We start with a 72-residue minibinder that rests its first and third helices against an HPr domain-containing protein from Thermogemmatispora. Every complex here is a computed model, so each outcome is a prediction rather than a measurement.

The target: MPIVERNLVITNKVGLHARPARLLVQTAALFQSQILLQYGAQTVNAKSIVGVLRLGARCGSTIHLRAEGEDAEEAVRSIEELVQRNFDEEEEADRPQGESTTGISSETPA

The starting design: SRREARQLLRIVRVLFDYMDDYPATRRMRELRRELRRIRRQVEAFARGESPLSAEQLFAKLERVAQKIMAAT

Predicted starting complex, target first:
């Protein structure tokens, strides 16, 4: 039974929050292997959205990925590619503009 | 415990947001009701008024999350 391990650096700005966590879980679910993520003293099931969110990995974190099963190498490769693409999008680079548009403020004269 | 309460509430929010990406079928409405009940228990836990431990609440969230993922 193959076991494949890999250290992955989380480089997307917001880390493993709602959407990146969902994408990771959905990717892990494509494979039959048991897939675990470890960060610090915490180990969670990569197929569990609750587990991944509890992990709390932020940008700059290194997480340890361990897959065990017939498709373990493909599973690790697929998750690694997802992480390396910053979960398919750059959140700030994707914003059209207007970071300061609304202000609003609230106290705008006028 | 307060950290656990914040974490539990965040997970509840994420699960609702996740379900919003899918059609509001009868099953999804049932799962939303279940999640709302758990949210009330988490809110009571956050106020120190719940007989449930954080671990029990994480387990409840895990079970409903598995149902949600299976329905999508």
């Amino acid at each position: 039974m193959p076991i494949v391990e890999r250290n992955l650096v989380i480089t997307n700005k917001v880390g493993l929050h709602a959407r990146p966590a969902r994408l990771l879980v959905q990717t892990a679910a494509l494979f039959q292997s048991q897939i675990l993520l470890q960060y610090g003293a915490q180990t969670v099931n990569a197929k569990s959205i609750v587990g991944v969110l509890r992990l709390g990995a932020r940008c700059g974190s290194t997480i340890h990925l361990r897959a065990e099963g017939e498709d373990a190498e493909e599973a690790v490769r697929s998750i690694e590619e997802l992480v390396q693409r910053n979960f398919d999008e750059e959140e700030e680079a994707d914003r059209p503009q207007g970071e300061s548009t609304t202000g609003i403020s609230s106290e705008t004269p006028a | 415990s307060r950290r656990e309460a914040r974490q539990l509430l965040r997970i509840v929010r994420v699960l609702f947001d996740y379900m919003d990406d899918y059609p509001a079928t009868r099953r999804m409405r049932e799962l939303r009701r279940e999640l709302r009940r758990i949210r009330r228990q988490v809110e009571a836990f956050a106020r120190g008024e719940s007989p449930l431990s954080a671990e029990q609440l994480f387990a409840k969230l895990e079970r409903v999350a598995q149902k949600i993922m299976a329905a999508t």

On the binder's first helix, Gln7 hydrogen-bonds to the backbone of target Arg54, Ile11 lies against target Val50 and Leu53, and Val14 meets target Ala18 and Leu53. Binder Tyr18 leans on target Arg22, which forms a salt bridge with binder Asp21. On the binder's third helix, Phe58 touches target Arg54, Glu62 hydrogen-bonds to target Ser48, and Met69 reaches target Val25. Each mutation is made in the binder, on the best design so far, which we call the current lead.

Our first design combines Ile11→Phe with Tyr18→Lys, and it scores far below the start. No reliable pose emerges. The ring may be too bulky beside target Val50 and Leu53, or the lysine may be repelled by target Arg22.

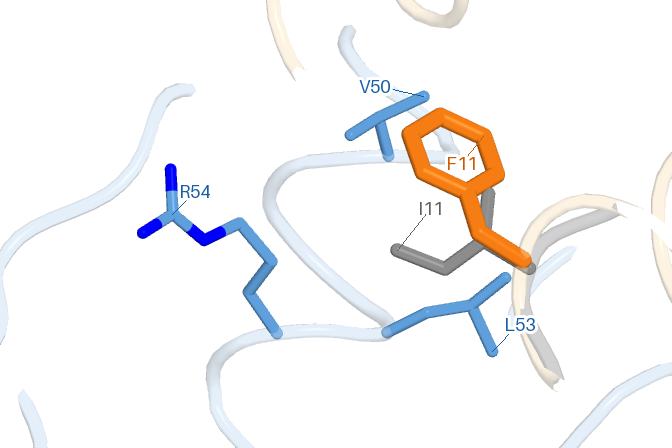
Ile11→Phe is laid onto the earlier pose beside target Val50, Leu53 and Arg54, with the old side chain gray, the new one orange and the target's residues blue. In every panel, a dashed line is a polar contact in that particular model; only those that persist from model to model count as bonds in the text.

Leu61→Val with Glu62→Gln also scores far below the start. Leu61 only grazes target Val50, while Glu62 bonds to target Ser48. The new design cannot be placed with confidence, and we cannot separate the two effects.

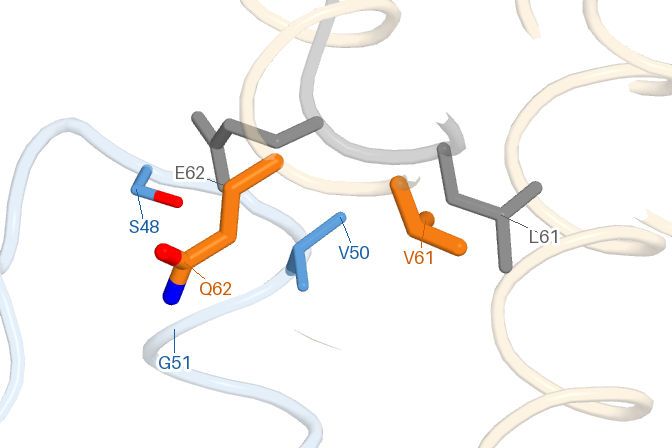
Leu61→Val and Glu62→Gln appear with target Ser48, Val50 and Gly51.

Pairing Ile11→Arg with Phe58→Val gives a design that scores far below the start. In a shifted pose, Arg11 keeps target Val50 but loses Leu53, and its positive charge sits close to target Arg54, probably an unfavorable pairing. Val58 gives up the ring's contact with that same arginine.

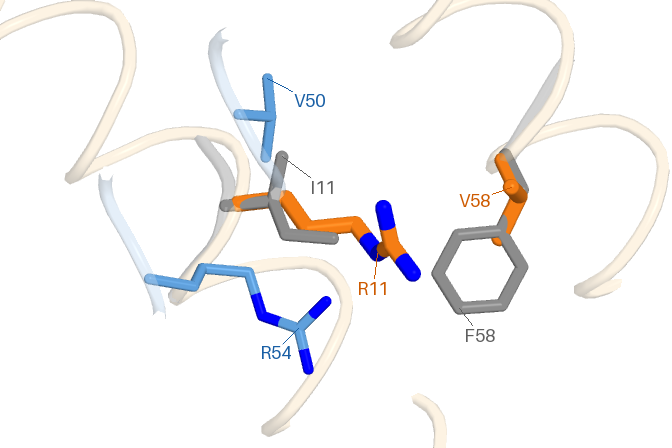
Ile11→Arg and Phe58→Val are shown in the new pose near target Val50 and Arg54.

Gln66→Arg, on its own, scores above the start and becomes the current lead. Where glutamine has no lasting contact, the longer arginine hydrogen-bonds to the backbone of target Lys47, plausibly anchoring the third helix. Binder Gln7, Arg10 and Val14 gain contacts with target Gln42, Leu53 and His17, respectively, although binder Asp21 loses its salt bridge.

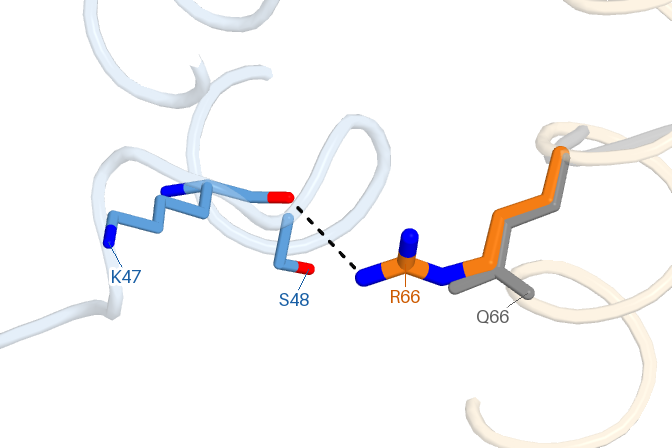
Gln66→Arg is shown in the new pose beside target Lys47 and Ser48.

Adding Arg3→Tyr and Arg6→Glu yields a design that scores above the current lead, so both carry forward. Neither arginine holds the target steadily. Tyr3 now hydrogen-bonds to target Gln42, Glu6 stays free, and binder Glu62 settles against target Ile49. The new bond may help, but so may the reduced positive charge.

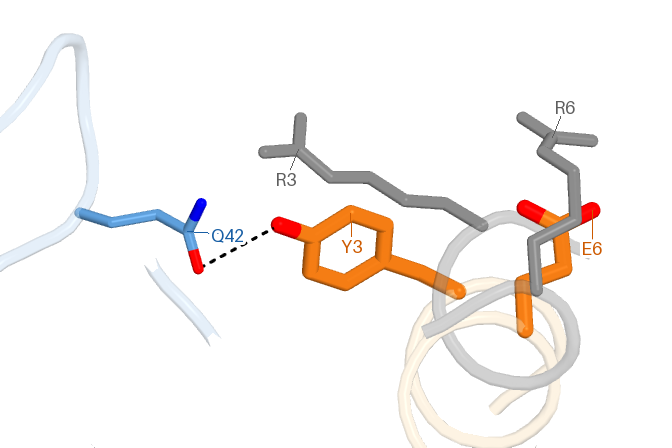
Arg3→Tyr and Arg6→Glu appear with target Gln42.

Now take Glu62→Gln alone, which scores far below the current lead. Glutamate hydrogen-bonds to target Ser48 and to the backbone of target Ile49 and Val50, where a helix begins. Glutamine keeps the Ser48 and Val50 bonds but lets go of Ile49, and binder Arg66 loses its bond to target Lys47. The first turn of a helix exposes backbone NH groups and carries a partial positive charge, so it likely prefers a carboxylate to a neutral amide.

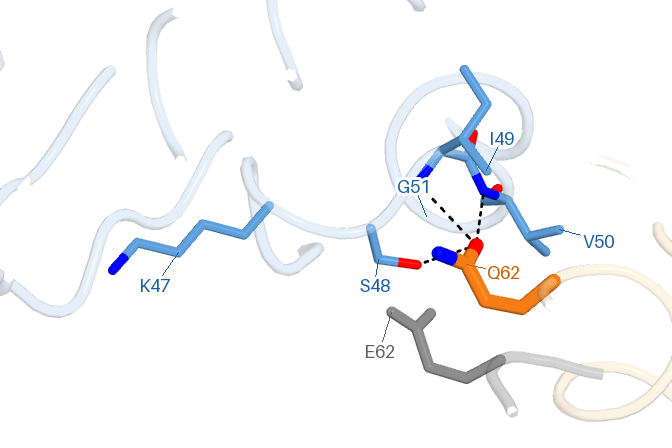
Glu62→Gln faces the target stretch from Lys47 to Gly51.

With Ile11→Gln, the design scores far below the current lead. Isoleucine sits against target Leu53 and Arg54 in the lead, whereas glutamine yields no dependable pose. A polar amide presumably suits this greasy patch poorly.

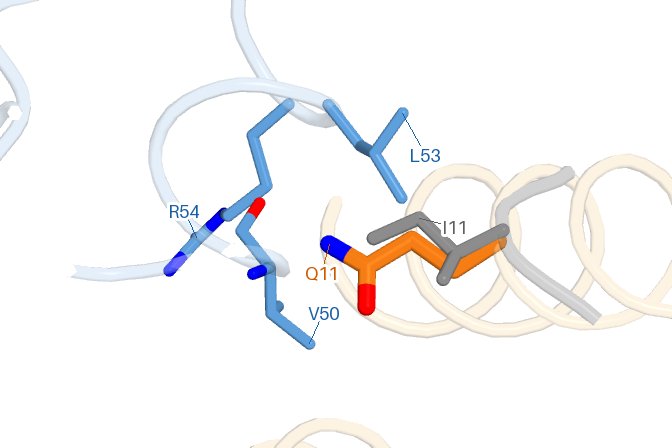
Ile11→Gln is laid onto the earlier pose by target Val50, Leu53 and Arg54.

Tyr18→Ala scores below the current lead. Tyrosine covers target Ala18 and Arg19 and hydrogen-bonds to target Arg22, while alanine merely touches Arg22. The pose moves, and binder Ile11, Val14 and Phe58 all lose some packing. Binder Asp21 regains its salt bridge, which apparently cannot make up for the ring.

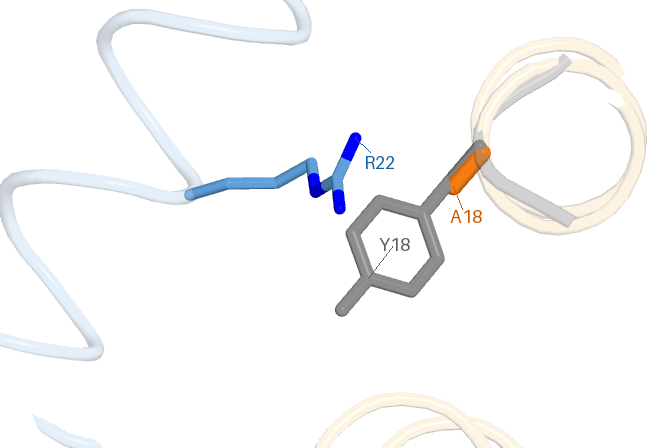
Tyr18→Ala is shown in the new pose with target Arg22.

Together, Tyr3→Val and Glu62→Leu score far below the current lead. The binder's placement becomes uncertain. Neither new side chain can hydrogen-bond, so the links to target Gln42 and the helix start after target Ser48 are presumably forfeited.

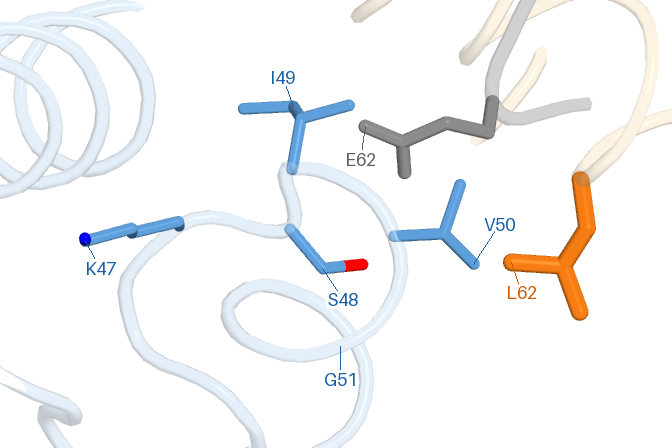
Glu62→Leu appears beside target Ser48, Ile49 and Val50.

A design carrying Phe58→Leu and Ala65→Val scores far below the current lead. In the lead, Phe58 spans target Val50 and Arg54, and Ala65 tucks against target Ile49. Without a trustworthy new pose, we can only suggest that leucine covers too little or that valine crowds a close fit.

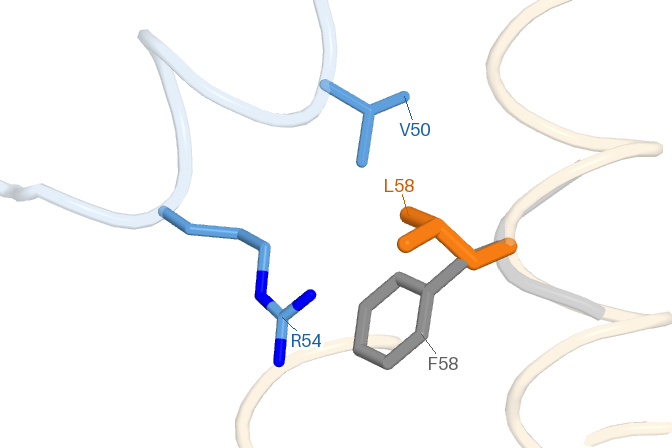
Phe58→Leu is laid onto the earlier pose near target Val50 and Arg54.

Next come Leu8→Gly and Met69→Phe, which score above the current lead and are both kept. Position 8 has no stable target contact before or after. Like methionine, Phe69 lies against target Arg22 and Ile49 and bonds to Arg22 through its own backbone, though it no longer touches target Ala18. Binder Arg66 gains packing with target Ile49, and binder Gln7 replaces Ile11 against target Arg54. The rigid ring may fit more snugly, but the contacts do not clearly explain the gain or assign it to either mutation.

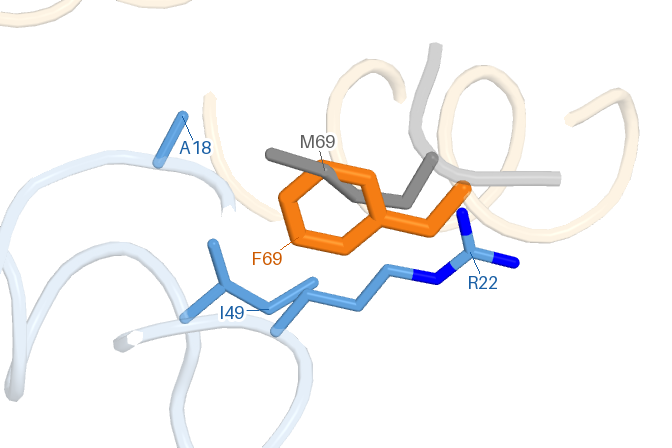
Met69→Phe appears with target Ala18, Arg22 and Ile49.

When Asp21→Glu accompanies Glu62→Leu, the design scores far below the current lead. There is no convincing pose to inspect. Since Asp21 has no steady partner in the lead, suspicion falls on losing Glu62's bonds to target Ser48, Ile49 and Val50.

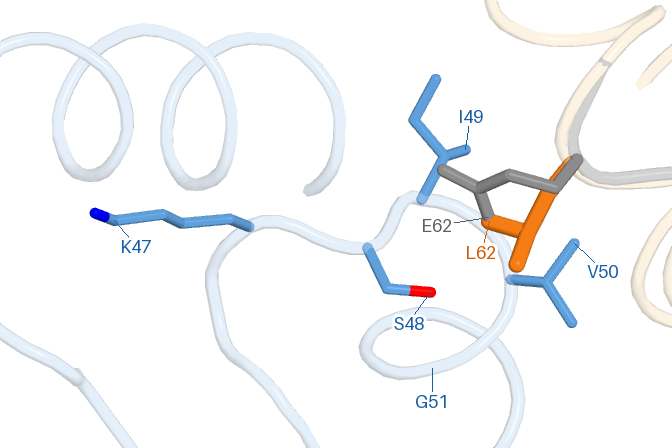
Glu62→Leu is laid onto the earlier pose along target Lys47 to Gly51.

Glu62→Val by itself scores far below the current lead. Again the pose is unresolved, consistent with a hydrocarbon side chain being unable to satisfy the target's exposed backbone NH groups.

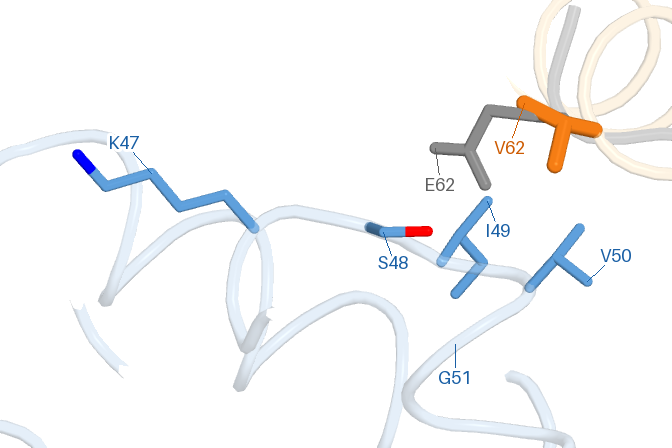
Glu62→Val is shown by target Ser48, Ile49 and Val50.

The combination of Arg66→Val and Phe69→Asp scores far below the current lead. Both positions disengage, giving up their contacts with target Lys47, Ile49 and Arg22, and the binder shifts. A new salt bridge from binder Glu55 to target Arg54 seems too little to replace the arginine's reach and the ring's surface.

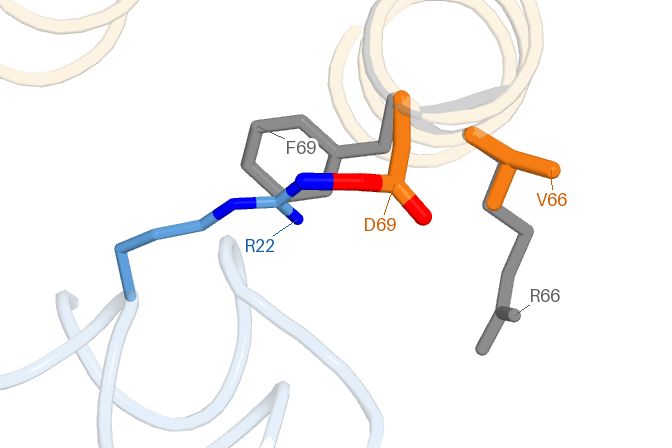
Arg66→Val and Phe69→Asp are shown in the new pose with target Arg22.

Ile11→Val plus Tyr18→Gly scores far below the current lead. Valine keeps target Leu53 and adds Val50 and Arg54, but glycine only brushes target His17 and Ala18. Losing tyrosine's packing and hydrogen bond may be the main cost, and glycine can also loosen a helix, though valine is not tested alone.

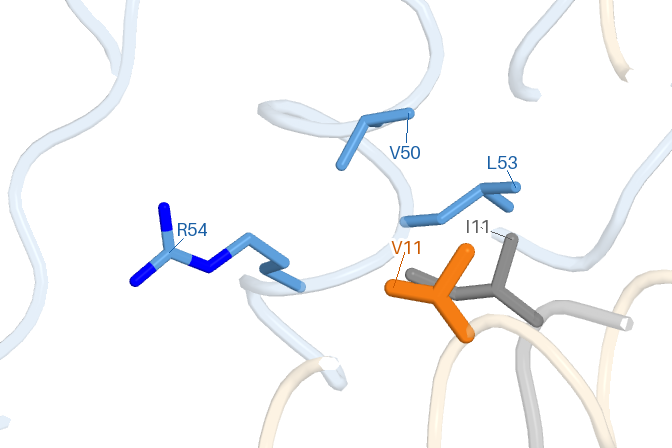
Ile11→Val appears with target Val50, Leu53 and Arg54.

With Val14→Ile and Phe69→Leu, we get a design that scores far below the current lead. Ile14 retains target His17 but loses Ala18 and Leu53. Leu69 preserves the ring's contacts, although binder Arg66 slips off target Ile49. Position 14 may have little room to spare, but either mutation could be responsible.

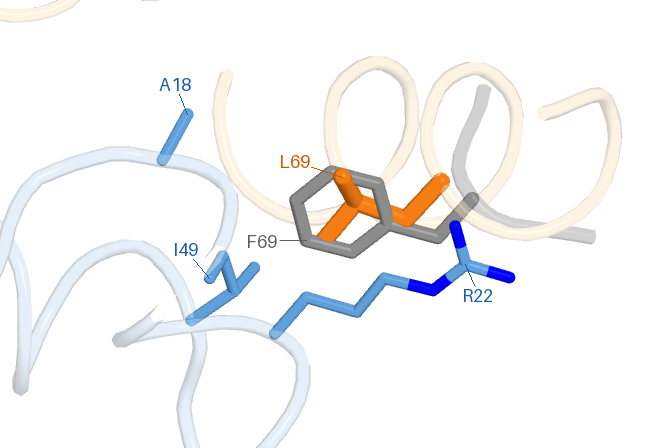
Phe69→Leu is shown beside target Ala18, Arg22 and Ile49.

Glu4→Ala joined to Glu62→Ala scores far below the current lead. Position 4 loses only a glancing touch on target Arg54. Ala62 still meets target Val50, but glutamate's hydrogen bonds vanish, the pose moves, and binder Arg66 releases target Lys47 and Ile49. The missing carboxylate at 62 is again the likely cause.

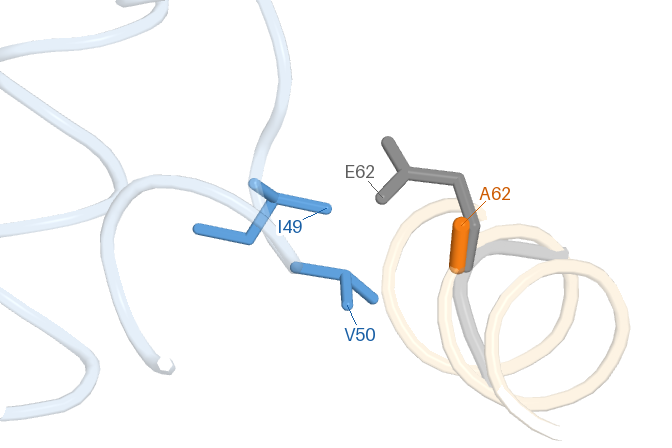
Glu62→Ala is shown in the new pose with target Ile49 and Val50.

The best design overall carries Arg3→Tyr, Arg6→Glu, Leu8→Gly, Gln66→Arg and Met69→Phe. It scores far above the start, and its interface is confidently predicted.

Its sequence: SRYEAEQGLRIVRVLFDYMDDYPATRRMRELRRELRRIRRQVEAFARGESPLSAEQLFAKLERVARKIFAAT

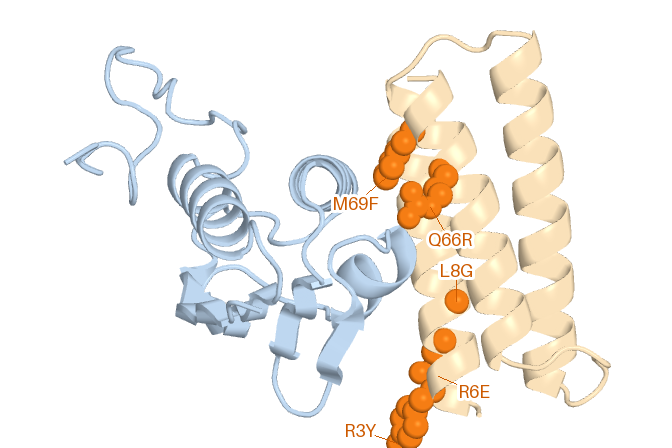
The final complex shows the target in pale blue and the binder in pale orange, with orange spheres for the side chains that differ from the start.

So what does this target want? Most clearly, the predictions favor glutamate at binder position 62, capping the target helix that begins just after Ser48. They also favor arginine at 66, long enough to reach the backbone of target Lys47. On the binder's first helix, they favor compact hydrophobic side chains, Ile11 and Val14, against target Leu53, and tyrosine at 18 to cover target Ala18 and Arg19 while bonding to Arg22.

Binder Phe58, Ala65 and Phe69 complete the modelled packing around target Ile49 and Val50, though the evidence for these, as for Val14 and the changes at 3, 6 and 8, comes only from paired mutations. The predictions argue against a neutral residue at 62, even glutamine, against a polar residue at 11 and probably a bulky or positive one, and against stripping the ring from 18.